The target was a probable transcriptional regulator of the AsnC family, from the Terrabacteria group.

Target sequence: MITAFVLIRPRGNRVQALGEAIAELPQVAEVYSVTGPYDLVALVRLKDVEELDDVVTQGILSLEGVERTETLLAFRAYPRRLLDQGFALGQG

Starting nanobody, numbered sequentially along its chain: EVQLVESGGGVVQPGGSLRLSCVASRIDYTLGVVAWYRQTPGNQRDWLATIYPGGSPSYADSVKGRFTVSRDNAKNTVYLQMNSLRPEDTALYYCRDISYDYWGQGTLVTVSS

Folding the sequences together gives this model.
């Protein structure tokens, strides 16, 4: 499982409509409105790297009103499911 | 304005098969990211499958193994092959071009014994 964060800059005031459309792409788990130079961030889950080109180039960039994207490919995650058990595992 | 046109709906017995087609109303429009949905009366529209221009498919869990989405880019057509149909598959089926948010009018599928 590969995780990526795609930053999206929509044209004009189309942020909400694009957020909803991006959320309908199958590999997109979550979409957030954010502050800063981009207006949307999509959390993307992929089986392999080839899917990223499908989702970003053929998917997100093809939607009406998307001007630019930037993709941040995650290489390490910190699981949260152990938080109820504390952080004893991380004392190394 | 572009509209999508679904076809291939009809009445079948449980266990039967149907193949739906999705085309654009204008021959100069190339289909982008295409998704299939279905809707029963009084319920929300359910996502079924999506196919990217390069041919990569994705499916909802409810239809994996029974439905196959495919495309023939030379004919600018997207298909939904539906096998092992059940009465709960009875619905109005829509295709949508997510790239430009174009929809079809829907084609009715009825599965009855």
């Amino acid at each position: 499982m590969i995780t990526a964060f795609v930053l999206i800059r929509p044209r004009g005031n189309r942020v909400q409509a694009l957020g909803e459309a991006i959320a309908e792409l199958p590999q997109v788990a979550e979409v957030y409105s954010v502050t800063g130079p981009y207006d949307l961030v999509a959390l993307v889950r992929l089986k392999d790297v080839e899917e990223l080109d499908d989702v970003v180039t053929q998917g997100i960039l093809s939607l009406e009103g998307v001007e630019r994207t930037e993709t941040l490919l995650a290489f390490r995650a910190y699981p949260r499911r152990l938080l109820d058990q504390g952080f004893a595992l991380g004392q190394g | 304005e572009v509209q999508l046109v679904e076809s291939g709906g009809g009445v079948v017995q449980p266990g039967g098969s149907l193949r739906l087609s999705c085309v654009a109303s204008r021959i100069d429009y190339t289909l982008g990211v295409v998704a299939w949905y279905r809707q029963t009366p009084g319920n929300q529209r359910d996502w079924l499958a999506t196919i990217y221009p390069g041919g990569s498919p994705s499916y909802a869990d409810s239809v994996k193994g029974r439905f196959t989405v495919s495309r023939d880019n030379a004919k600018n057509t997207v298909y939904l092959q539906m096998n092992s149909l059940r009465p709960e598959d009875t619905a109005l089926y829509y295709c949508r071009d997510i790239s430009y948010d174009y929809w079809g009018q829907g084609t009715l599928v009825t599965v009855s014994s």

All structures and binding effects described here were computed rather than measured, and should be read as predictions.

## Variant 1: G54S + S58Q

G54S + S58Q, both in the binder's CDR2, gave a large predicted loss. In the starting design, the backbone of G54 hydrogen-bonded to target Q58, while binder S58 rested against P26 in a target loop. The variant could not be placed reliably on the target, so its contacts offered no explanation, and the starting design remained the parent sequence.

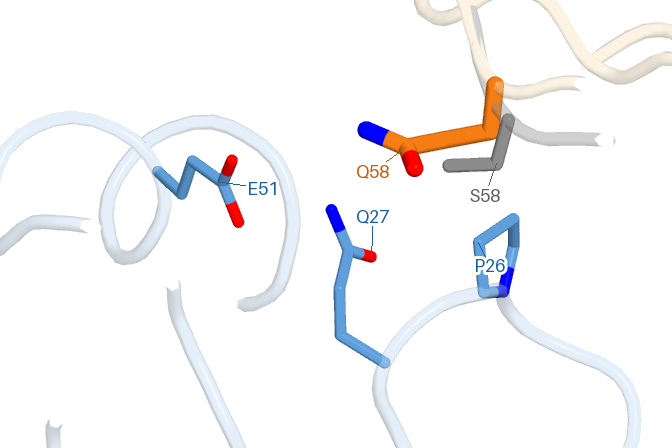
S58Q near target P26, Q27 and E51, with the old side chain in gray, the new one in orange and target residues in blue. Only one of the repeated predictions is pictured each time, with dashes for its possible hydrogen bonds; a bond that most other predictions lack is treated as absent in the text.

## Variant 2: S58Q + I98W

Predicted binding was much weaker with S58Q + I98W. Binder I98, in CDR3, had only grazed the nonpolar target residues A21, L25 and L63. Tryptophan offered more surface for such a patch, but no dependable binding geometry emerged. S58Q was common to both losses, although neither variant tested it alone.

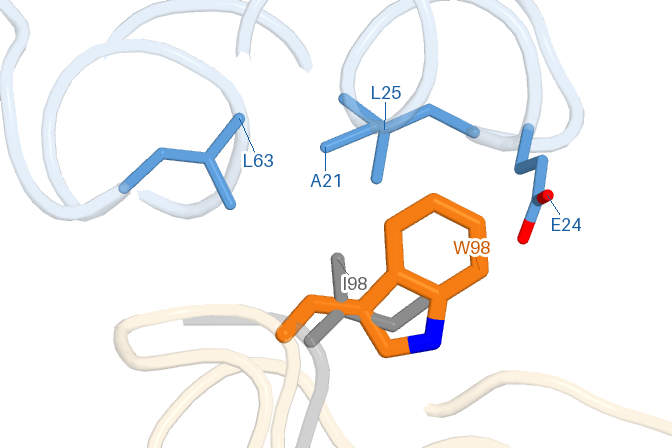
I98W beside target A21, E24, L25 and L63.

## Variant 3: P53L + S56N + I98W

The predicted effect of P53L + S56N + I98W was strongly negative. In the parent sequence's CDR2, P53 lay against target Q58 and S56 hydrogen-bonded to target D54, both helical residues. All three replacements were larger, so crowding was a possible cause, but the modelled complex was too uncertain to show it.

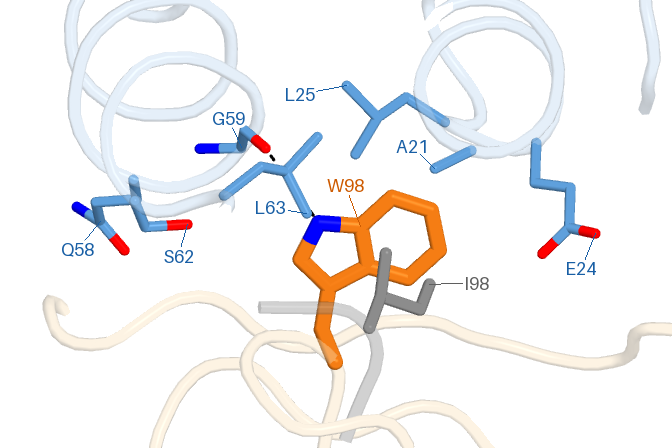
I98W with target A21, E24, L25, Q58, G59, S62 and L63.

## Variant 4: V33I + D101G

V33I + D101G produced a predicted gain. Valine at this CDR1 position had made only glancing contact with target L25, Q58, G59 and S62. Isoleucine, one carbon larger, settled against L25 and G59, although binder Y52 lost its packing with target V55. A glycine such as target G59 leaves the helix surface open to a nonpolar side chain of sufficient reach.

Binder position 101, in CDR3, had no lasting target contact before or after. Closer packing at 33 was therefore the likelier explanation, though removing a negative charge might also have mattered. Both mutations entered the parent sequence.

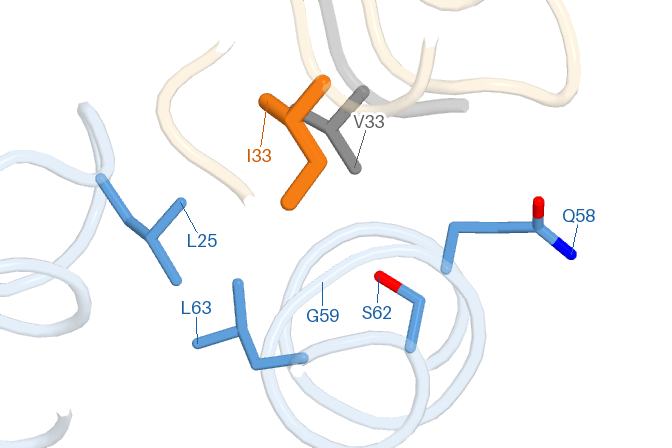
V33I among target L25, Q58, G59, S62 and L63.

## Variant 5: S99L + Y100R

With S99L + Y100R in CDR3, the modelled interaction became much weaker. Leucine packed against target A21, L25, G59 and L63, where serine had merely brushed L63. However, arginine gave up the tyrosine's packing with target E64 and scarcely reached S62, while binder I33 and Y52 both lost their packing on target G59. The new hydrophobic contacts may have come at the expense of established ones.

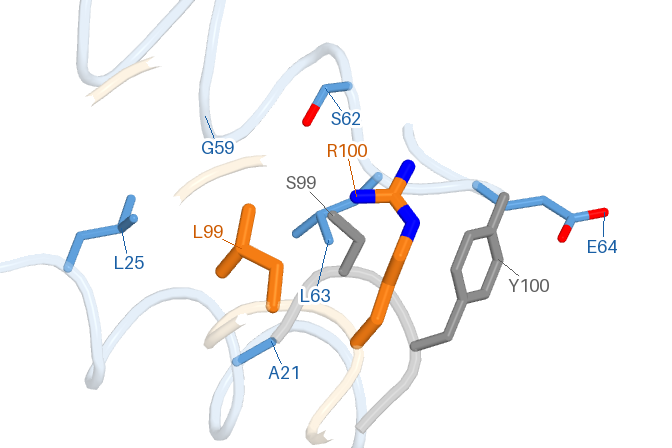
S99L + Y100R with target A21, L25, G59, S62, L63 and E64.

## Variant 6: Y52H + S56F + R96Q

Y52H + S56F + R96Q was predicted to bind far worse. Binder Y52, in CDR2, had spanned target loop residues L25, P26 and Q27 and helical residues D54, Q58 and G59, with a hydrogen bond to Q27. The mutations shrank this ring, removed the S56 hydroxyl that bonded to target D54, and neutralized R96, the CDR3 salt-bridge partner of target E24. No reliable pose resulted, and the three effects could not be separated.

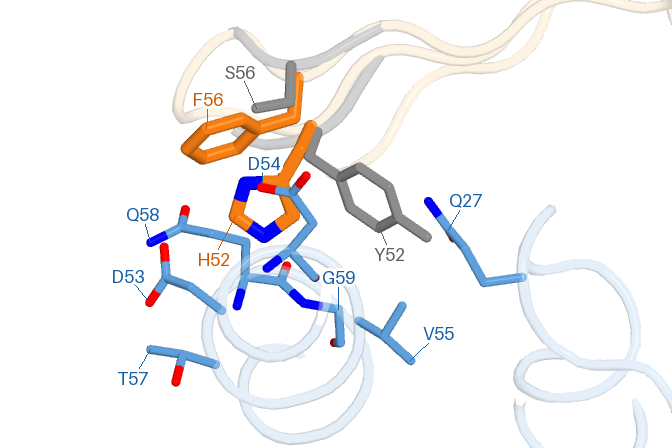
Y52H + S56F, overlaid on the parent pose, near target Q27, D54, V55, Q58 and G59.

## Variant 7: Y52F + R96Q

Y52F + R96Q led to a predicted loss. Phenylalanine kept the packing with target L25, D54, Q58 and G59, but lost that with P26 and Q27 and had no hydroxyl to bond to Q27. Glutamine at 96 made no steady contact in place of the salt bridge to target E24. Two polar links thus disappeared together, and either could have contributed.

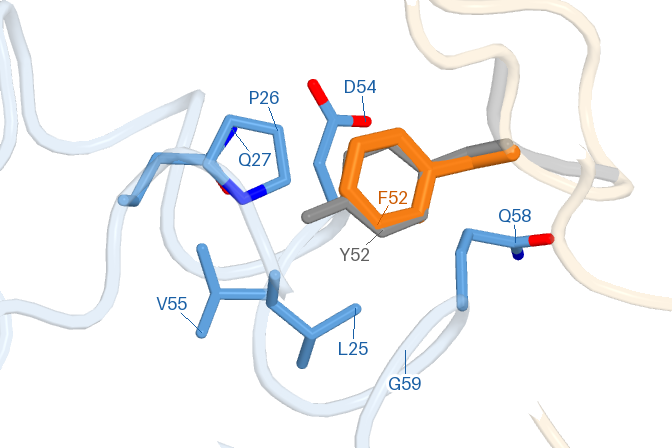
Y52F amid target L25, P26, Q27, D54, V55, Q58 and G59.

## Variant 8: S58D + Y100D

Predicted binding was far weaker for S58D + Y100D. Binder S58 had packed against target P26, and binder Y100 against target E64. The variant found no well-defined position. Repulsion was a plausible reason, since two carboxylates were added opposite a target surface already bearing E24, E51, D54 and E64.

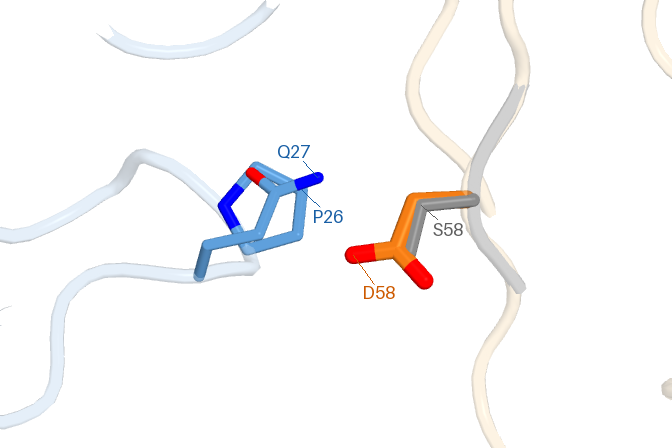
S58D, superimposed on the parent pose, beside target P26 and Q27.

## Variant 9: Y52D + S58W + I98P

A large predicted loss followed Y52D + S58W + I98P. The binder's broadly packed Y52 ring became a short acid, a bulky indole replaced the serine beside target P26, and proline constrained the backbone where I98 had leaned on target E24. Any of these could have been disruptive, and without a trustworthy pose none could be singled out.

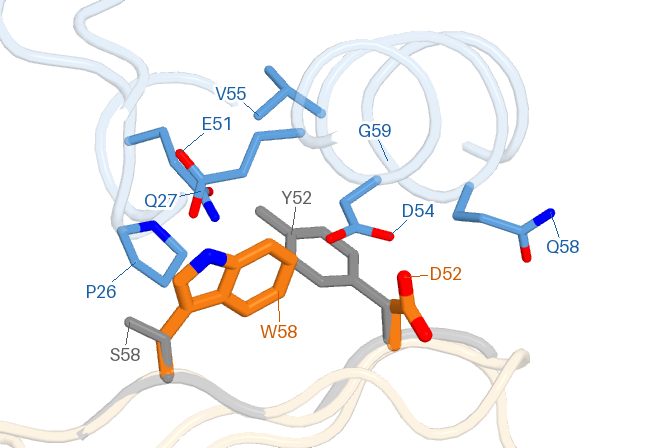
Y52D + S58W, laid onto the parent pose, with target P26, Q27, D54, Q58 and their neighbors.

## Variant 10: I33M + R96Y

I33M + R96Y left predicted binding essentially unchanged. Methionine preserved the packing with target L25 and G59 and extended it to L63. Tyrosine at 96 only skimmed target E24, forfeiting the salt bridge, and binder Y52 lost its packing with target L25. Either gains and losses offset each other, or neither mutation mattered much. The parent sequence kept I33 and R96.

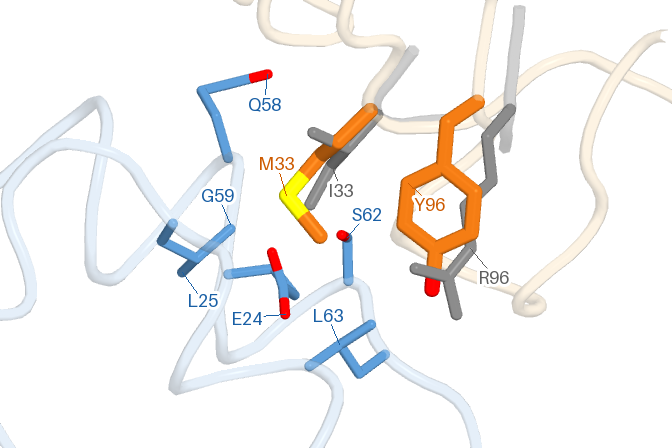
I33M + R96Y near target E24, L25, G59 and L63.

## Variant 11: Y52R + S58L

The modelled interaction weakened sharply with Y52R + S58L. A flexible cation replaced the ring that had bridged the target's loop and helix, and leucine replaced the small serine against target P26. The binder's placement became uncertain. Positive charge near target D54 was apparently not enough to compensate for these changes in shape.

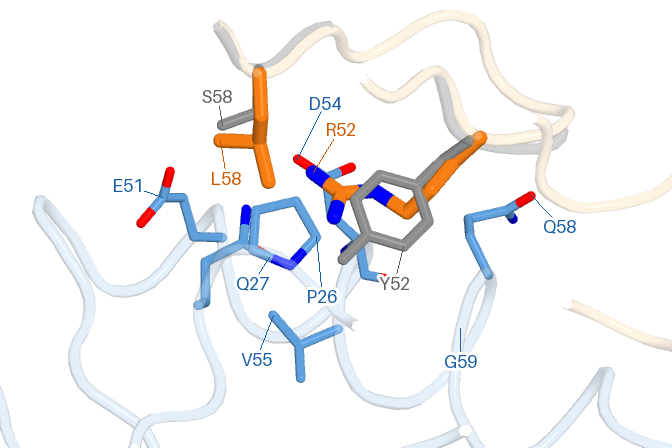
Y52R + S58L, overlaid on the parent pose, near target P26, Q27, E51, D54 and Q58.

## Variant 12: Y52H + I98R

For Y52H + I98R, the predicted effect was strongly negative. Histidine had less reach than the tyrosine that hydrogen-bonded to target Q27. Arginine could in principle have paired with target E24, against which binder I98 had packed, but there was no credible complex in which to assess such a pairing.

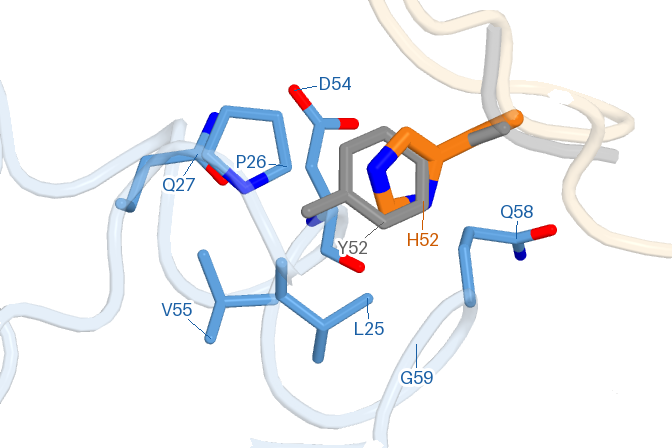
Y52H, placed on the parent pose, among target L25, P26, Q27, D54, Q58 and G59.

## Variant 13: P53H + S56Y + S58I

P53H + S56Y + S58I, all in CDR2, was predicted to bind worse. Histidine barely reached target Q58, where proline had packed. Tyrosine at 56 exchanged the serine's hydrogen bond to target D54 for bonds to K47 and E51, and lay against E51 and D54. Isoleucine at 58 packed on target Q27 as well as P26. These mostly richer contacts did not explain the loss.

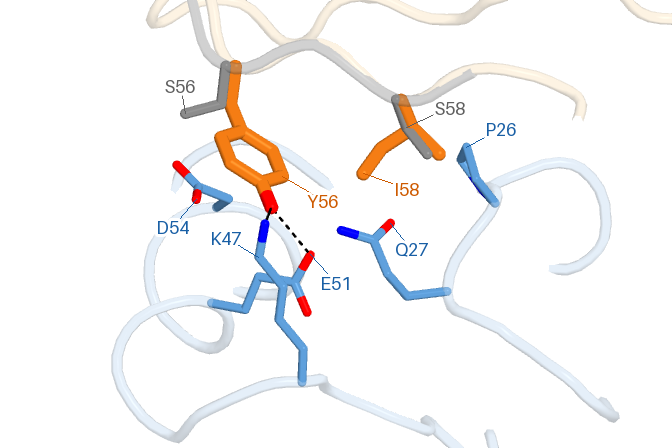
S56Y + S58I with target P26, Q27, K47, E51 and D54.

## Variant 14: I98Y + Y100R

I98Y + Y100R caused a large predicted loss. Tyrosine at 98 retained the packing with target E24 and added L25, while arginine at 100 stayed against target E64 and formed a salt bridge with it. The contacts again gave no reason for the result. A cost in CDR3 conformation or in desolvating polar groups was conceivable.

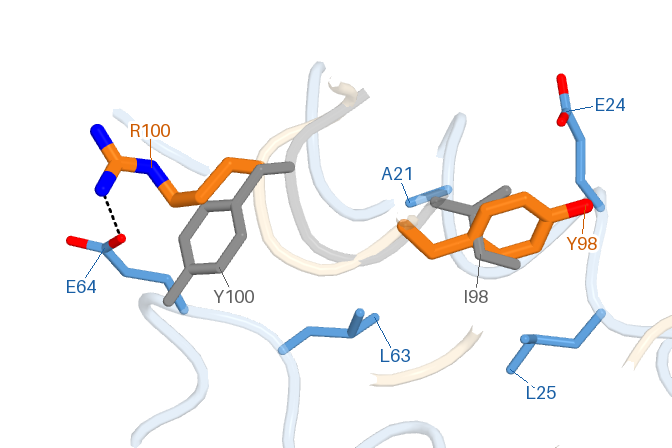
I98Y + Y100R beside target A21, E24, L25, L63 and E64.

## Variant 15: S56D + S58E

Predicted binding became much weaker with S56D + S58E. Binder S56 had hydrogen-bonded to target D54, and binder S58 had sat against target P26. An ionized aspartate cannot donate a side-chain hydrogen bond and would repel D54. That fitted the result of the acidic pair in variant 8, but remained an inference because the pose was unresolved.

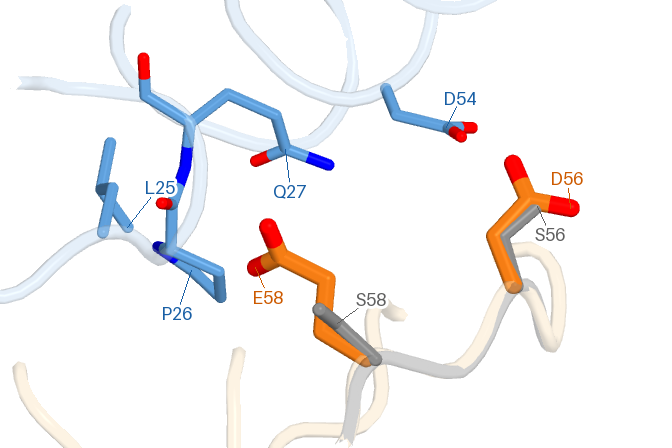
S56D + S58E, superimposed on the parent pose, near target L25, P26, Q27 and D54.

## Variant 16: T30I + G54S + S56Y

The modelled interaction grew stronger with T30I + G54S + S56Y. Position 30, in CDR1, had no steady target contact as either residue. Serine at 54 traded the glycine's backbone bond to target Q58 for packing there and a hydrogen bond to target D54. Tyrosine at 56 again bonded to target K47 and E51 and packed against E51 and D54. Elsewhere, binder S58 gained a hydrogen bond to target Q27, binder R96 added packing on target E24, and binder Y52 shifted its packing from target Q58 to V55.

G54S and S56Y had each appeared in a losing variant. Together they may have been complementary, with S54 taking over the bond to target D54 that position 56 gave up. All three mutations were carried into the parent sequence.

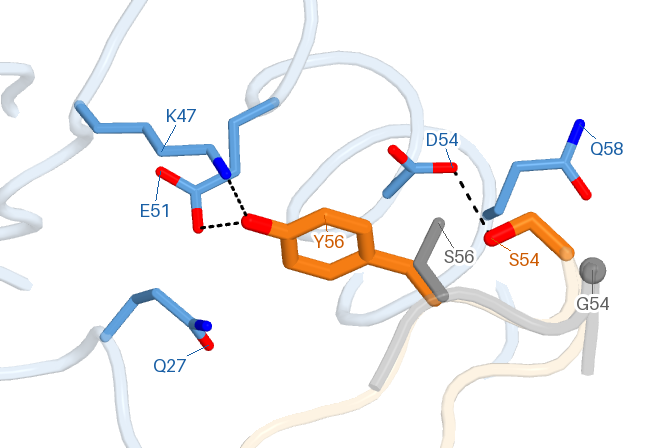
G54S + S56Y with target Q27, K47, E51, D54 and Q58.

## Variant 17: P53I + Y56S

P53I + Y56S had a negative predicted effect. Isoleucine only brushed target Q58 and S62, in place of the proline's packing on Q58. Serine at 56 recovered its bond to target D54 but surrendered those to K47 and E51, and binder S54 lost its own bond to D54. Binder Y52 moved from target V55 back to P26 and Q58, and binder I33 lost packing with target L63. The result was consistent with cooperation between S54 and Y56, although P53I could have shared the blame.

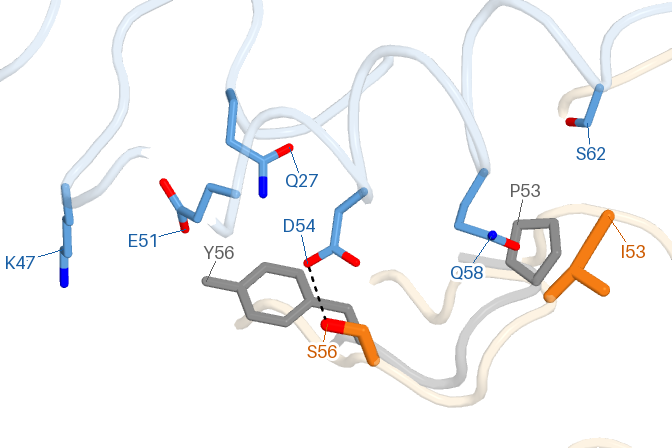
P53I + Y56S near target K47, E51, D54, Q58 and S62.

## Variant 18: P53G + Y100H

P53G + Y100H was predicted to bind better. Proline had packed against target Q58 and tyrosine against target E64, yet neither replacement held a steady contact. Binder I33 also lost packing with target L63, and binder Y52 with target Q27, though its hydrogen bond survived. The contacts did not account for the gain; glycine may have let CDR2 relax. Both mutations were kept.

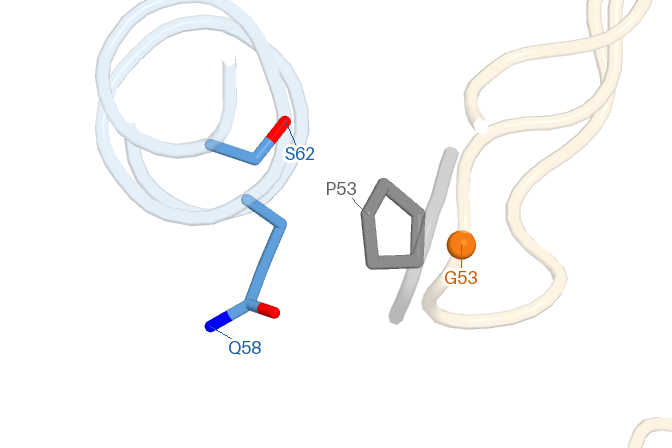
P53G beside target Q58 and S62.

## What the predictions favored

Variant 18 was the best design overall. It carried T30I + V33I + P53G + G54S + S56Y + Y100H + D101G, had a confidently modelled interface, and was predicted to bind far better than the starting nanobody.

Final sequence: EVQLVESGGGVVQPGGSLRLSCVASRIDYILGIVAWYRQTPGNQRDWLATIYGSGYPSYADSVKGRFTVSRDNAKNTVYLQMNSLRPEDTALYYCRDISHGYWGQGTLVTVSS

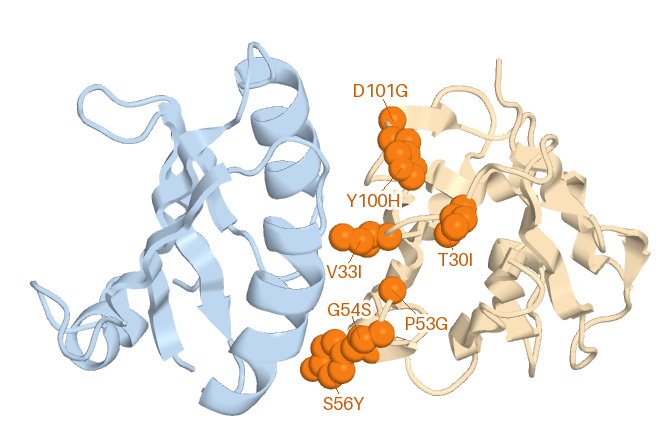
The final complex, with the target in pale blue, the binder in pale orange and side chains that differ from the start as orange spheres.

The predictions favored moderately sized nonpolar side chains around target L25. Binder I33 covered target L25 and G59, and binder I98 covered target A21, E24 and L25. At binder position 52 they favored tyrosine, whose ring packed on target L25, V55 and G59 while its hydroxyl could bond to Q27.

Around this core, they favored neutral hydrogen-bonding groups: a small serine at binder 54 for target D54, a long-reaching tyrosine at 56 for target K47 and E51, and serine at 58 for target P26 and Q27. Binder W47 and T50 also packed on target P26, and binder Y37 bonded to target E24, though these three were never varied. Binder R96 supplied a salt bridge to E24, which one variant lost without a net predicted cost.

The predictions disfavored every variant that replaced binder Y52, S58 or I98, added acidic residues to CDR2, put a larger side chain at 53, or placed arginine or aspartate at 100. Because mutations always came in combination, these were patterns rather than isolated effects. Extra contacts alone did not ensure a predicted gain, and the favored designs kept Y52, S58 and I98 while adjusting the residues around them.